A minibinder against a bacterial VOC family protein

The starting design is a 73-residue helical minibinder that lays its first and third helices across several strands and a loop of its target, a bacterial VOC family protein.

Target sequence: MARTSEKRSTSTRNSDKRPPVAVGHVRLPVKDVGAAARWLETVGLRPIVTMAELAVLELRGGTHVVVRSGDEPPKPGAIAPFDLMVDDVDAAHRDYAAKGLSPAPIKRGRIHDSFELPGPDGWTFTVNSSHASGKPI

Starting design: SARRLLAQFAAYLEGYRPYFNEEQARVARRIRELLENGTPAEQEKFLDRAENLAINLQEAKARAEALEERGEQ

Modelled complex:
Amino acid sequence: MARTSEKRSTSTRNSDKRPPVAVGHVRLPVKDVGAAARWLETVGLRPIVTMAELAVLELRGGTHVVVRSGDEPPKPGAIAPFDLMVDDVDAAHRDYAAKGLSPAPIKRGRIHDSFELPGPDGWTFTVNSSHASGKPI
Amino acid sequence: SARRLLAQFAAYLEGYRPYFNEEQARVARRIRELLENGTPAEQEKFLDRAENLAINLQEAKARAEALEERGEQ
């Protein structure tokens, strides 16, 4: 990972108007780190570090998902501690269905189109359409 | 536990030893010191730094391997 990659951007924060702070890491406790890491890779994250009790995978924009082994499984139907956003929710839905991930039907909303996606250990993820209108995710 | 995960970091980082700079070597040494003499609280607090080191070294190794494939050093 290039430690200075974000400093190569030519855009200025004044013209961008976006806040100067972003999420760096989100965390997902699971029983089986390897299985969760493979699931996240199938969804589209890039593996960075894989160890027996920890994996790190990259989201677009440089945010990492840190997967650590935990002692307690989520309760059935537990909502994951973060959601996912994609450029094209219809294309993502087709892709995930073709990969056997069993996405729920898309719900069309005022702000987002979205669908639920079963994750590792019973975690439920929401996959949302982009809310960064006119900008890449 | 923190100790078990920190031990895994120590083993993982050993394969990256040729890619350490001075600061990274100091962090890797600190991990081993904490495994020998650290409290559980000290070990837990160091996990984020160990994690960041592992990420940075994976990139450094990948860059070095790409240069070696092209015959550049």
């Amino acid at each position: 990972m290039a430690r200075t990659s974000e400093k190569r951007s030519t855009s200025t924060r004044n013209s961008d108007k976006r806040p100067p702070v972003a999420v760096g890491h989100v965390r997902l406790p699971v029983k089986d780190v390897g299985a969760a890491a493979r699931w996240l890779e199938t969804v589209g994250l890039r593996p960075i570090v894989t160890m027996a009790e920890l994996a790190v995978l990259e989201l677009r924009g440089g945010t990492h998902v840190v997967v650590r082994s935990g002692d307690e499984p989520p309760k059935p139907g537990a909502i994951a501690p973060f959601d996912l956003m994609v450029d094209d929710v219809d294309a993502a839905h087709r892709d995930y269905a073709a990969k056997g991930l069993s996405p729920a039907p898309i719900k069309r909303g005022r702000i987002h189109d979205s669908f639920e996606l079963p994750g590792p250990d019973g975690w439920t993820f929401t996959v949302n359409s982009s809310h960064a209108s006119g900008k890449p995710i | 536990s923190a100790r078990r995960l920190l031990a895994q970091f120590a083993a993982y980082l050993e394969g990256y030893r040729p890619y350490f700079n001075e600061e990274q070597a100091r962090v890797a040494r600190r991990i081993r010191e904490l495994l020998e003499n650290g409290t559980p609280a000290e070990q837990e607090k160091f996990l984020d730094r160990a994690e960041n080191l592992a990420i940075n070294l994976q990139e450094a190794k990948a860059r070095a391997e790409a240069l070696e494939e092209r015959g550049e050093q």

From helix 1, the binder's Arg4, Leu5 and Gln8 gather around Glu53 in the target's loop, while Phe9 and Tyr12 cover the target's Val49, Met51 and Leu54. From helix 3, Glu51 pairs with the target's Arg27, and Ala54 and Ile55 rest on nonpolar residues of the strands. All structures and outcomes here are computational predictions, not experimental measurements.

1. Q: On the binder, Tyr12 packs against the target's Val49 and Met51, and Leu47 grazes its Arg68. Would mutating tyrosine 12 to methionine and leucine 47 to lysine be a step backward? A: Yes, predicted binding worsens. No reliable pose emerges. Losing the aromatic ring or placing a positive charge near Arg68 could each be responsible.

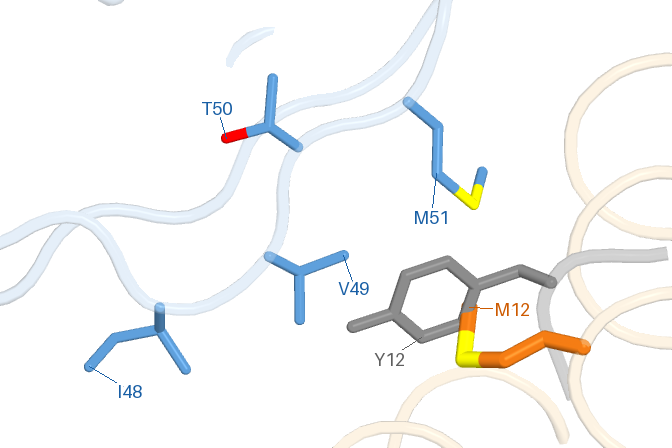
Tyrosine 12 to methionine near the target's Val49 and Met51, with the old side chain gray, the new one orange and target residues blue. In every panel, a dashed line is a polar contact in that particular model; the text follows the consensus of the predictions, so the two can differ.

2. Q: The binder's Leu5 lies against the target's Glu53. Does leucine 5 to arginine leave binding unchanged? A: No, predicted binding goes down. The variant's placement is uncertain. Although arginine could pair with glutamate, this spot may prefer a compact nonpolar side chain.

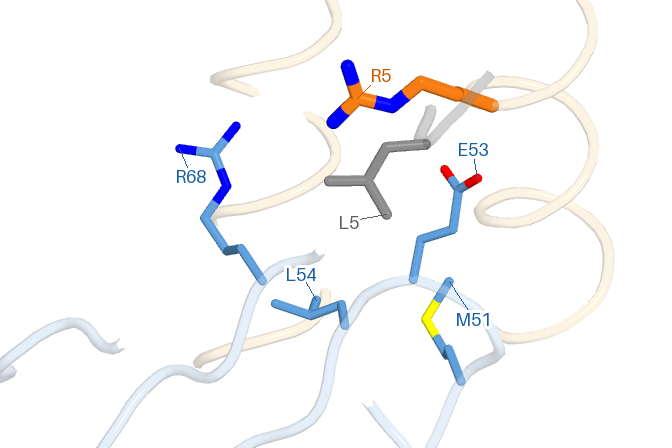
Leucine 5 to arginine near the target's Glu53, Leu54 and Arg68.

3. Q: The binder's Ile55 rests on the target's Ile48 and Val56. Is isoleucine 55 to arginine an improvement or a regression? A: A large predicted regression. There is no dependable pose, but a charged group is probably costly to bury against this hydrophobic patch.

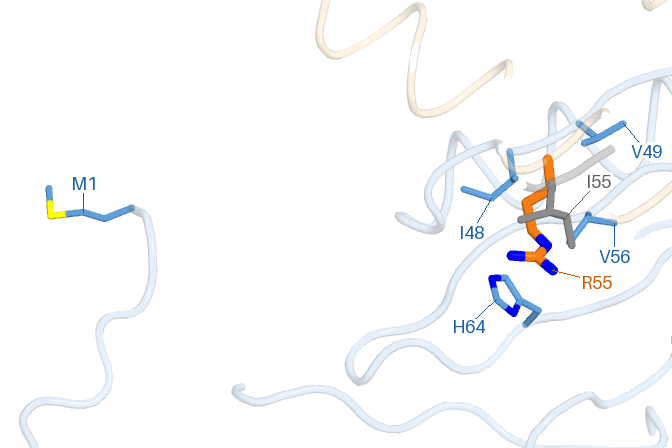
Isoleucine 55 to arginine near the target's Ile48, Val56 and His64.

4. Q: Would ordering tyrosine 12 to isoleucine, replacing the ring over the target's Val49 and Met51, give me a better binder? A: No, a worse one is predicted. Its contacts are uncertain, though a shorter, branched side chain plausibly covers that surface less well.

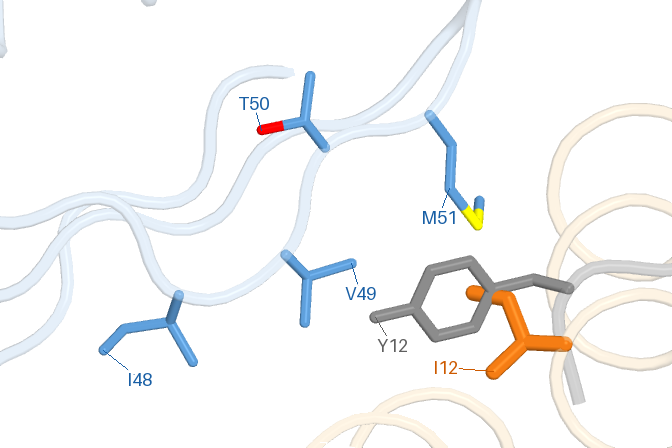
Tyrosine 12 to isoleucine near the target's Val49 and Met51.

5. Q: Arg63, on the binder's third helix, makes no lasting contact with the target. Would arginine 63 to isoleucine be a step backward? A: Yes, computed binding worsens. The variant cannot be placed reliably, and the contacts do not explain the loss.

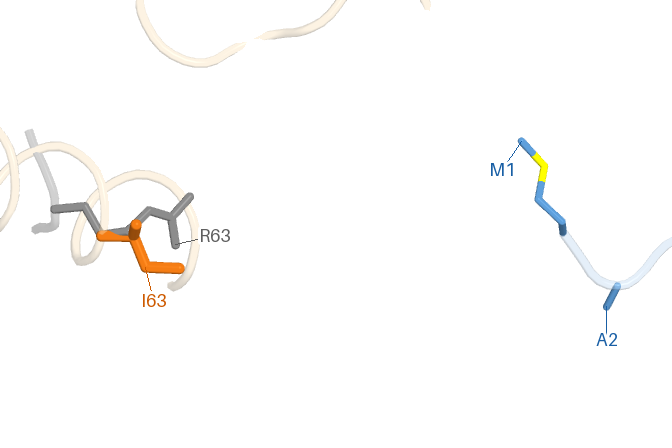
Arginine 63 to isoleucine near the target's Met1 and Ala2.

6. Q: The binder's Gln58 brushes the target's Ile48, while Arg63 has no steady partner. Does combining glutamine 58 to arginine with arginine 63 to phenylalanine leave binding unchanged? A: No, predicted binding falls sharply. With no trustworthy pose and neither mutation tried alone, the cause stays open.

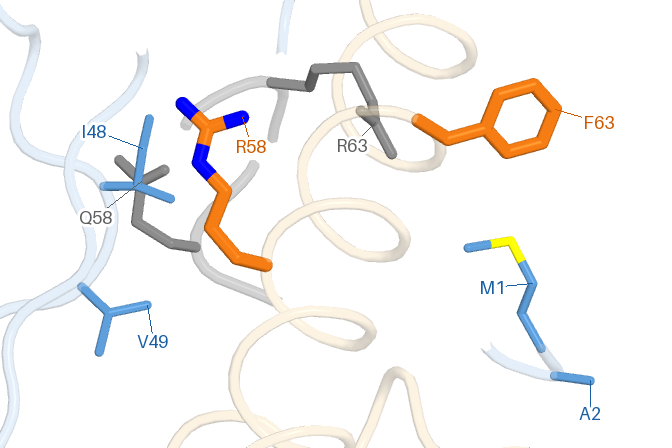
Glutamine 58 to arginine and arginine 63 to phenylalanine near the target's Met1, Ala2, Ile48 and Val49.

7. Q: Is leucine 5 to histidine, at the binder position beside the target's Glu53, an improvement or a regression over the current lead? A: A large regression in modelled binding. The complex is poorly defined. A rigid, polar ring is probably a poor substitute for leucine's hydrophobic packing.

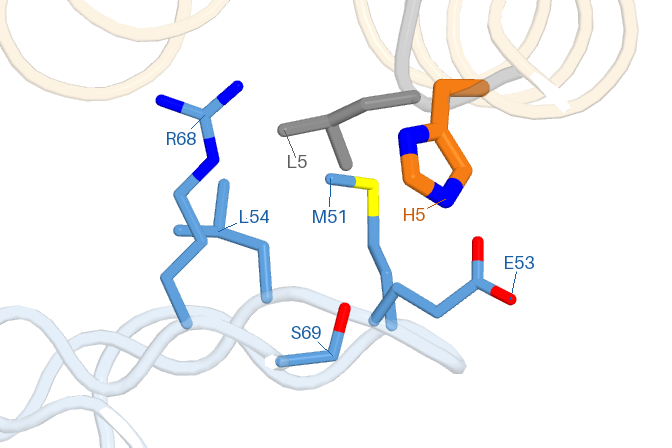
Leucine 5 to histidine near the target's Glu53, Leu54 and Arg68.

8. Q: The binder's Gln8 touches the target's Glu53 and hydrogen bonds to its backbone. Would ordering glutamine 8 to methionine give me a better binder? A: No, the prediction is a worse binder. No firm pose is available, but methionine cannot replace the amide's hydrogen bond, which likely matters.

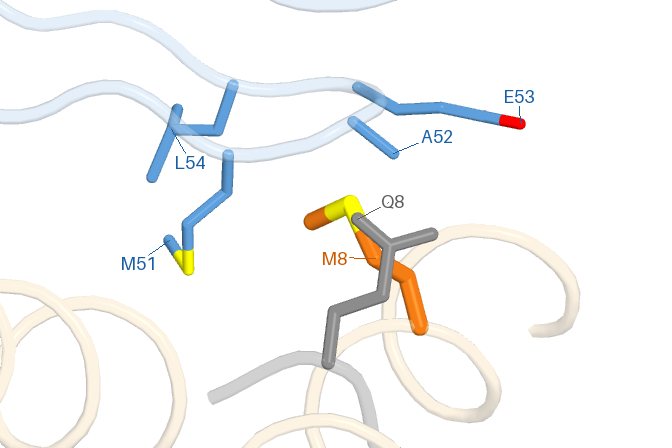
Glutamine 8 to methionine near the target's Met51, Ala52 and Glu53.

9. Q: The binder's Gln8 holds the target's loop backbone, and Tyr12 covers the target's Val49 and Met51. Would glutamine 8 to tyrosine with tyrosine 12 to tryptophan be a step backward? A: Yes, expected binding worsens. The new contacts are uncertain. Losing the glutamine's hydrogen bond would fit round 8, though either larger ring might also crowd the loop.

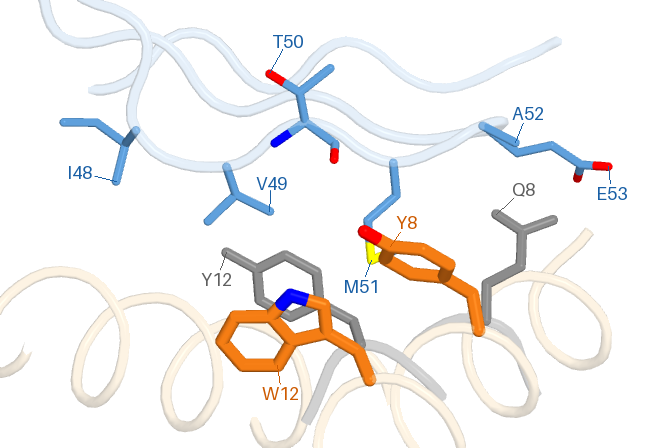
Glutamine 8 to tyrosine and tyrosine 12 to tryptophan near the target's Val49, Met51 and Glu53.

10. Q: Glu59, on the binder's third helix, has no steady target contact. Does glutamate 59 to phenylalanine leave binding unchanged? A: No, predicted binding goes down. The variant has no convincing pose, so contacts offer no explanation.

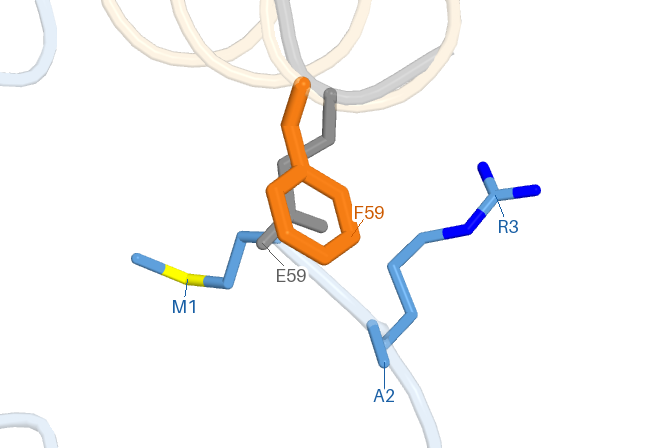
Glutamate 59 to phenylalanine near the target's Met1, Ala2 and Arg3.

11. Q: Leu47, on the same helix, only skims the target's Arg68. Is leucine 47 to aspartate an improvement or a regression? A: A predicted regression. No reliable pose supports a new salt bridge, and aspartate, a poor helix former, may unsettle the binder.

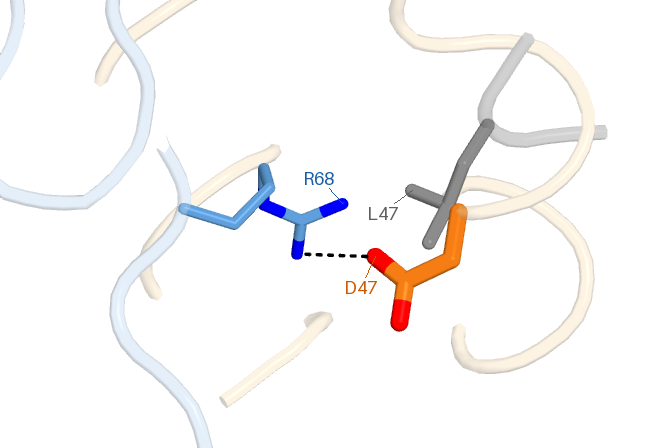
Leucine 47 to aspartate near the target's Arg68.

12. Q: Ala62, further along the binder's third helix, makes no regular contact with the target. Would ordering alanine 62 to glutamate give me a better binder? A: Yes, a better one is predicted, and it becomes the current lead. Glu62 forms a salt bridge with the target's Arg46, and the binder's Gln8 gains packing against Met51 in the target's loop. The longer, acidic side chain probably helps by reaching a charge that alanine cannot.

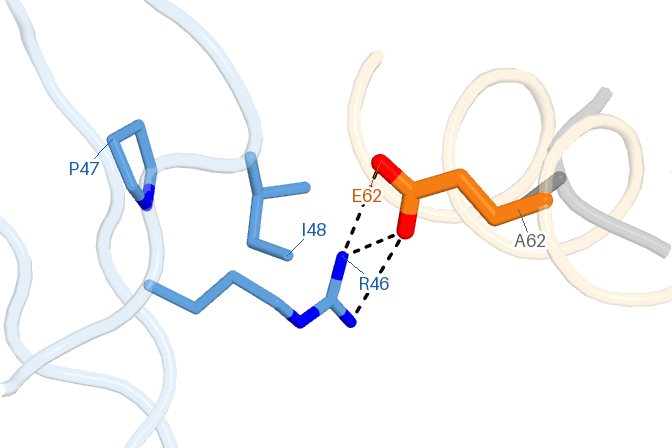
Alanine 62 to glutamate near the target's Arg46, Pro47 and Ile48.

13. Q: The binder's Phe9 nestles against the target's Met51 and Leu54. Would phenylalanine 9 to tyrosine be a step backward? A: Yes, modelled binding worsens greatly. The pose becomes uncertain. The added hydroxyl may find neither room nor a hydrogen bond partner in this nonpolar spot.

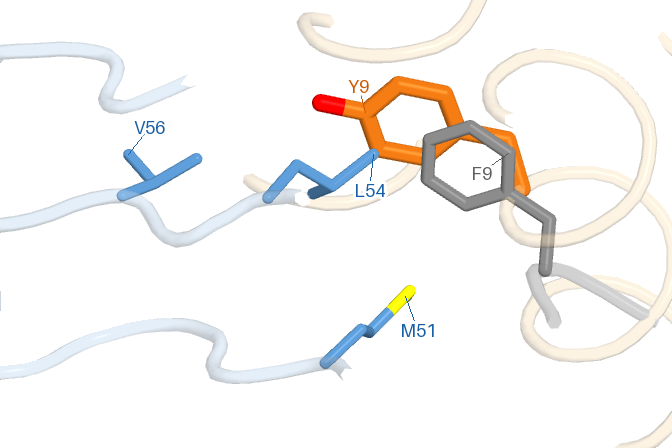
Phenylalanine 9 to tyrosine near the target's Met51, Leu54 and Val56.

14. Q: Neither Gln24 on the binder's second helix nor Lys45 on its third touches the target consistently. Does glutamine 24 to serine with lysine 45 to alanine leave binding unchanged? A: No, predicted binding goes up, and both mutations join the current lead. Neither new residue makes steady contact, but the binder's Glu44 and Asp48 now form salt bridges with the target's Arg68 and Arg27, respectively, while its Glu51 gives up one with Arg68. The binder's Gln8 gains a hydrogen bond to the target's Glu53, losing its contacts with Met51 and the Ala52 backbone. The benefit appears indirect and cannot be assigned to either mutation.

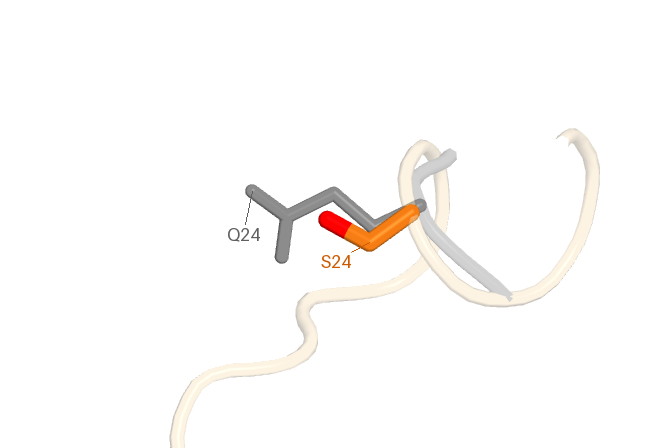
Glutamine 24 to serine, with no target residue close enough to draw.

15. Q: The binder's Asp48 and Glu51 both pair with the target's Arg27, and Glu51 also lies against its Val66. Is aspartate 48 to glycine with glutamate 51 to leucine an improvement or a regression? A: A large computed regression. No dependable pose remains. Arg27 presumably loses its acidic partners, and glycine may also loosen the helix, but these effects cannot be separated.

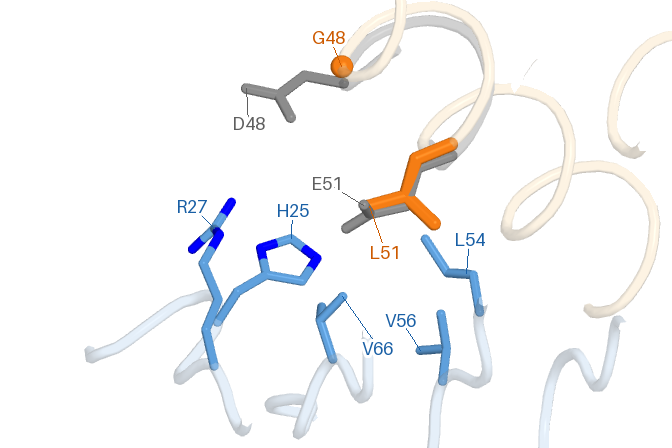
Aspartate 48 to glycine and glutamate 51 to leucine near the target's His25, Arg27 and Val66.

16. Q: The binder's Tyr12 meets the target's Val49 and Met51, and its Glu51 meets the target's Arg27 and Val66. Would ordering tyrosine 12 to tryptophan with glutamate 51 to tyrosine give me a better binder? A: No, a worse one is expected. Trp12 keeps the same partners, Tyr51 rests on the target's His25 and Val66, and Gln8 again touches the target's Met51. The lost salt bridge to Arg27 is a plausible cause, although tryptophan may contribute.

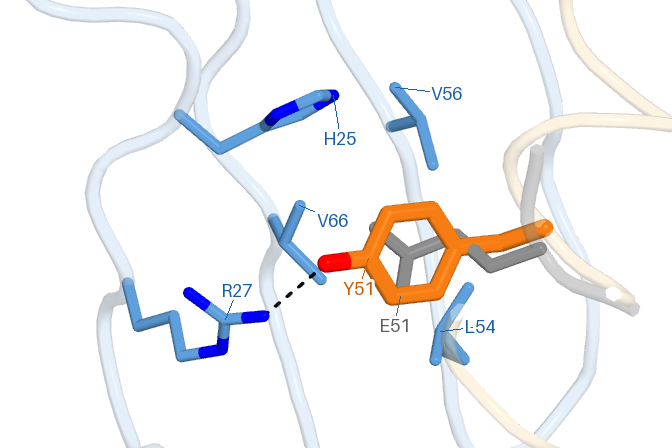
Glutamate 51 to tyrosine near the target's His25, Arg27 and Val66.

17. Q: In the current lead, the binder's Glu59 sits near the target's Glu58, which shares its charge. Would glutamate 59 to tyrosine be a step backward? A: No, it is a large predicted step forward and becomes the current lead. Tyr59 packs against the target's Ile48, Glu58 and His64, hydrogen bonding to Glu58 and His64. The binder's Gln8 regains the target's Met51, while Ile55 loses touch with His64. Tyrosine likely replaces repulsion with packing and polar bonds. Phenylalanine's result in round 10 suggests the hydroxyl matters, though that variant is built on an earlier lead.

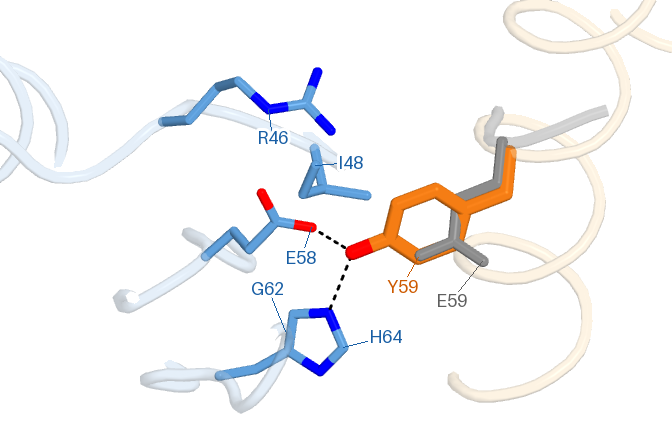
Glutamate 59 to tyrosine near the target's Ile48, Glu58 and His64.

18. Q: The binder's Leu5 now contacts the target's Glu53, Leu54 and Arg68. Does leucine 5 to lysine leave binding unchanged? A: No, predicted binding drops steeply. Lys5 only grazes Glu53, and the binder's Gln8 loses its hold on the target's Met51 and Glu53 backbone. Arg68 trades the binder's Glu44 for Asp48 and Glu51, and Glu51 also meets Leu54. As with arginine and histidine, a polar side chain seems unable to supply leucine's packing.

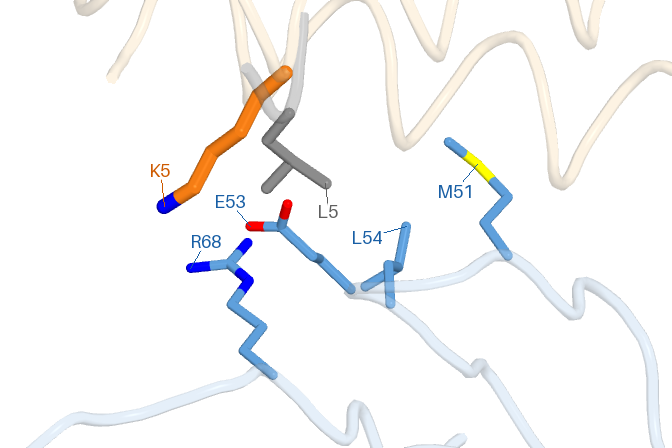
Leucine 5 to lysine near the target's Glu53, Leu54 and Arg68.

The best design overall comes from round 17 and is predicted to bind far better than the start. It carries glutamine 24 to serine, lysine 45 to alanine, glutamate 59 to tyrosine and alanine 62 to glutamate.

Final design: SARRLLAQFAAYLEGYRPYFNEESARVARRIRELLENGTPAEQEAFLDRAENLAINLQYAKERAEALEERGEQ

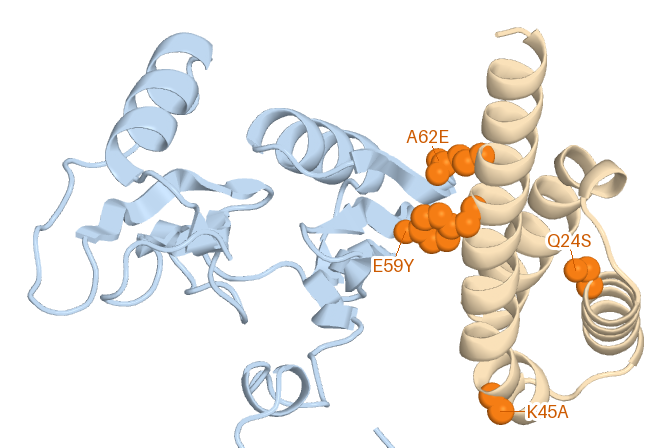
The final complex, with the target pale blue, the binder pale orange and side chains that differ from the start as orange spheres.

On the binder's first helix, the predictions favor leucine at 5, phenylalanine at 9 and tyrosine at 12 over the target's Val49, Met51 and Leu54, with Arg4 and a hydrogen bonding Gln8 engaging the target's Glu53. On the third helix, they favor a nonpolar center at Ala54 and Ile55, and a tyrosine at 59 that reaches the target's Glu58 and His64. They also favor acidic side chains facing the target's arginines: Glu44 for Arg68, Asp48 and Glu51 for Arg27, and Glu62 for Arg46.

The predictions argue against polar or positive residues at binder position 5, arginine at 55, a hydroxyl on the ring at 9, smaller nonaromatic residues at 12, and giving up the amide at 8 or the acids that meet Arg27. Even positions with little target contact, such as 47 and 63, can lower predicted binding when mutated.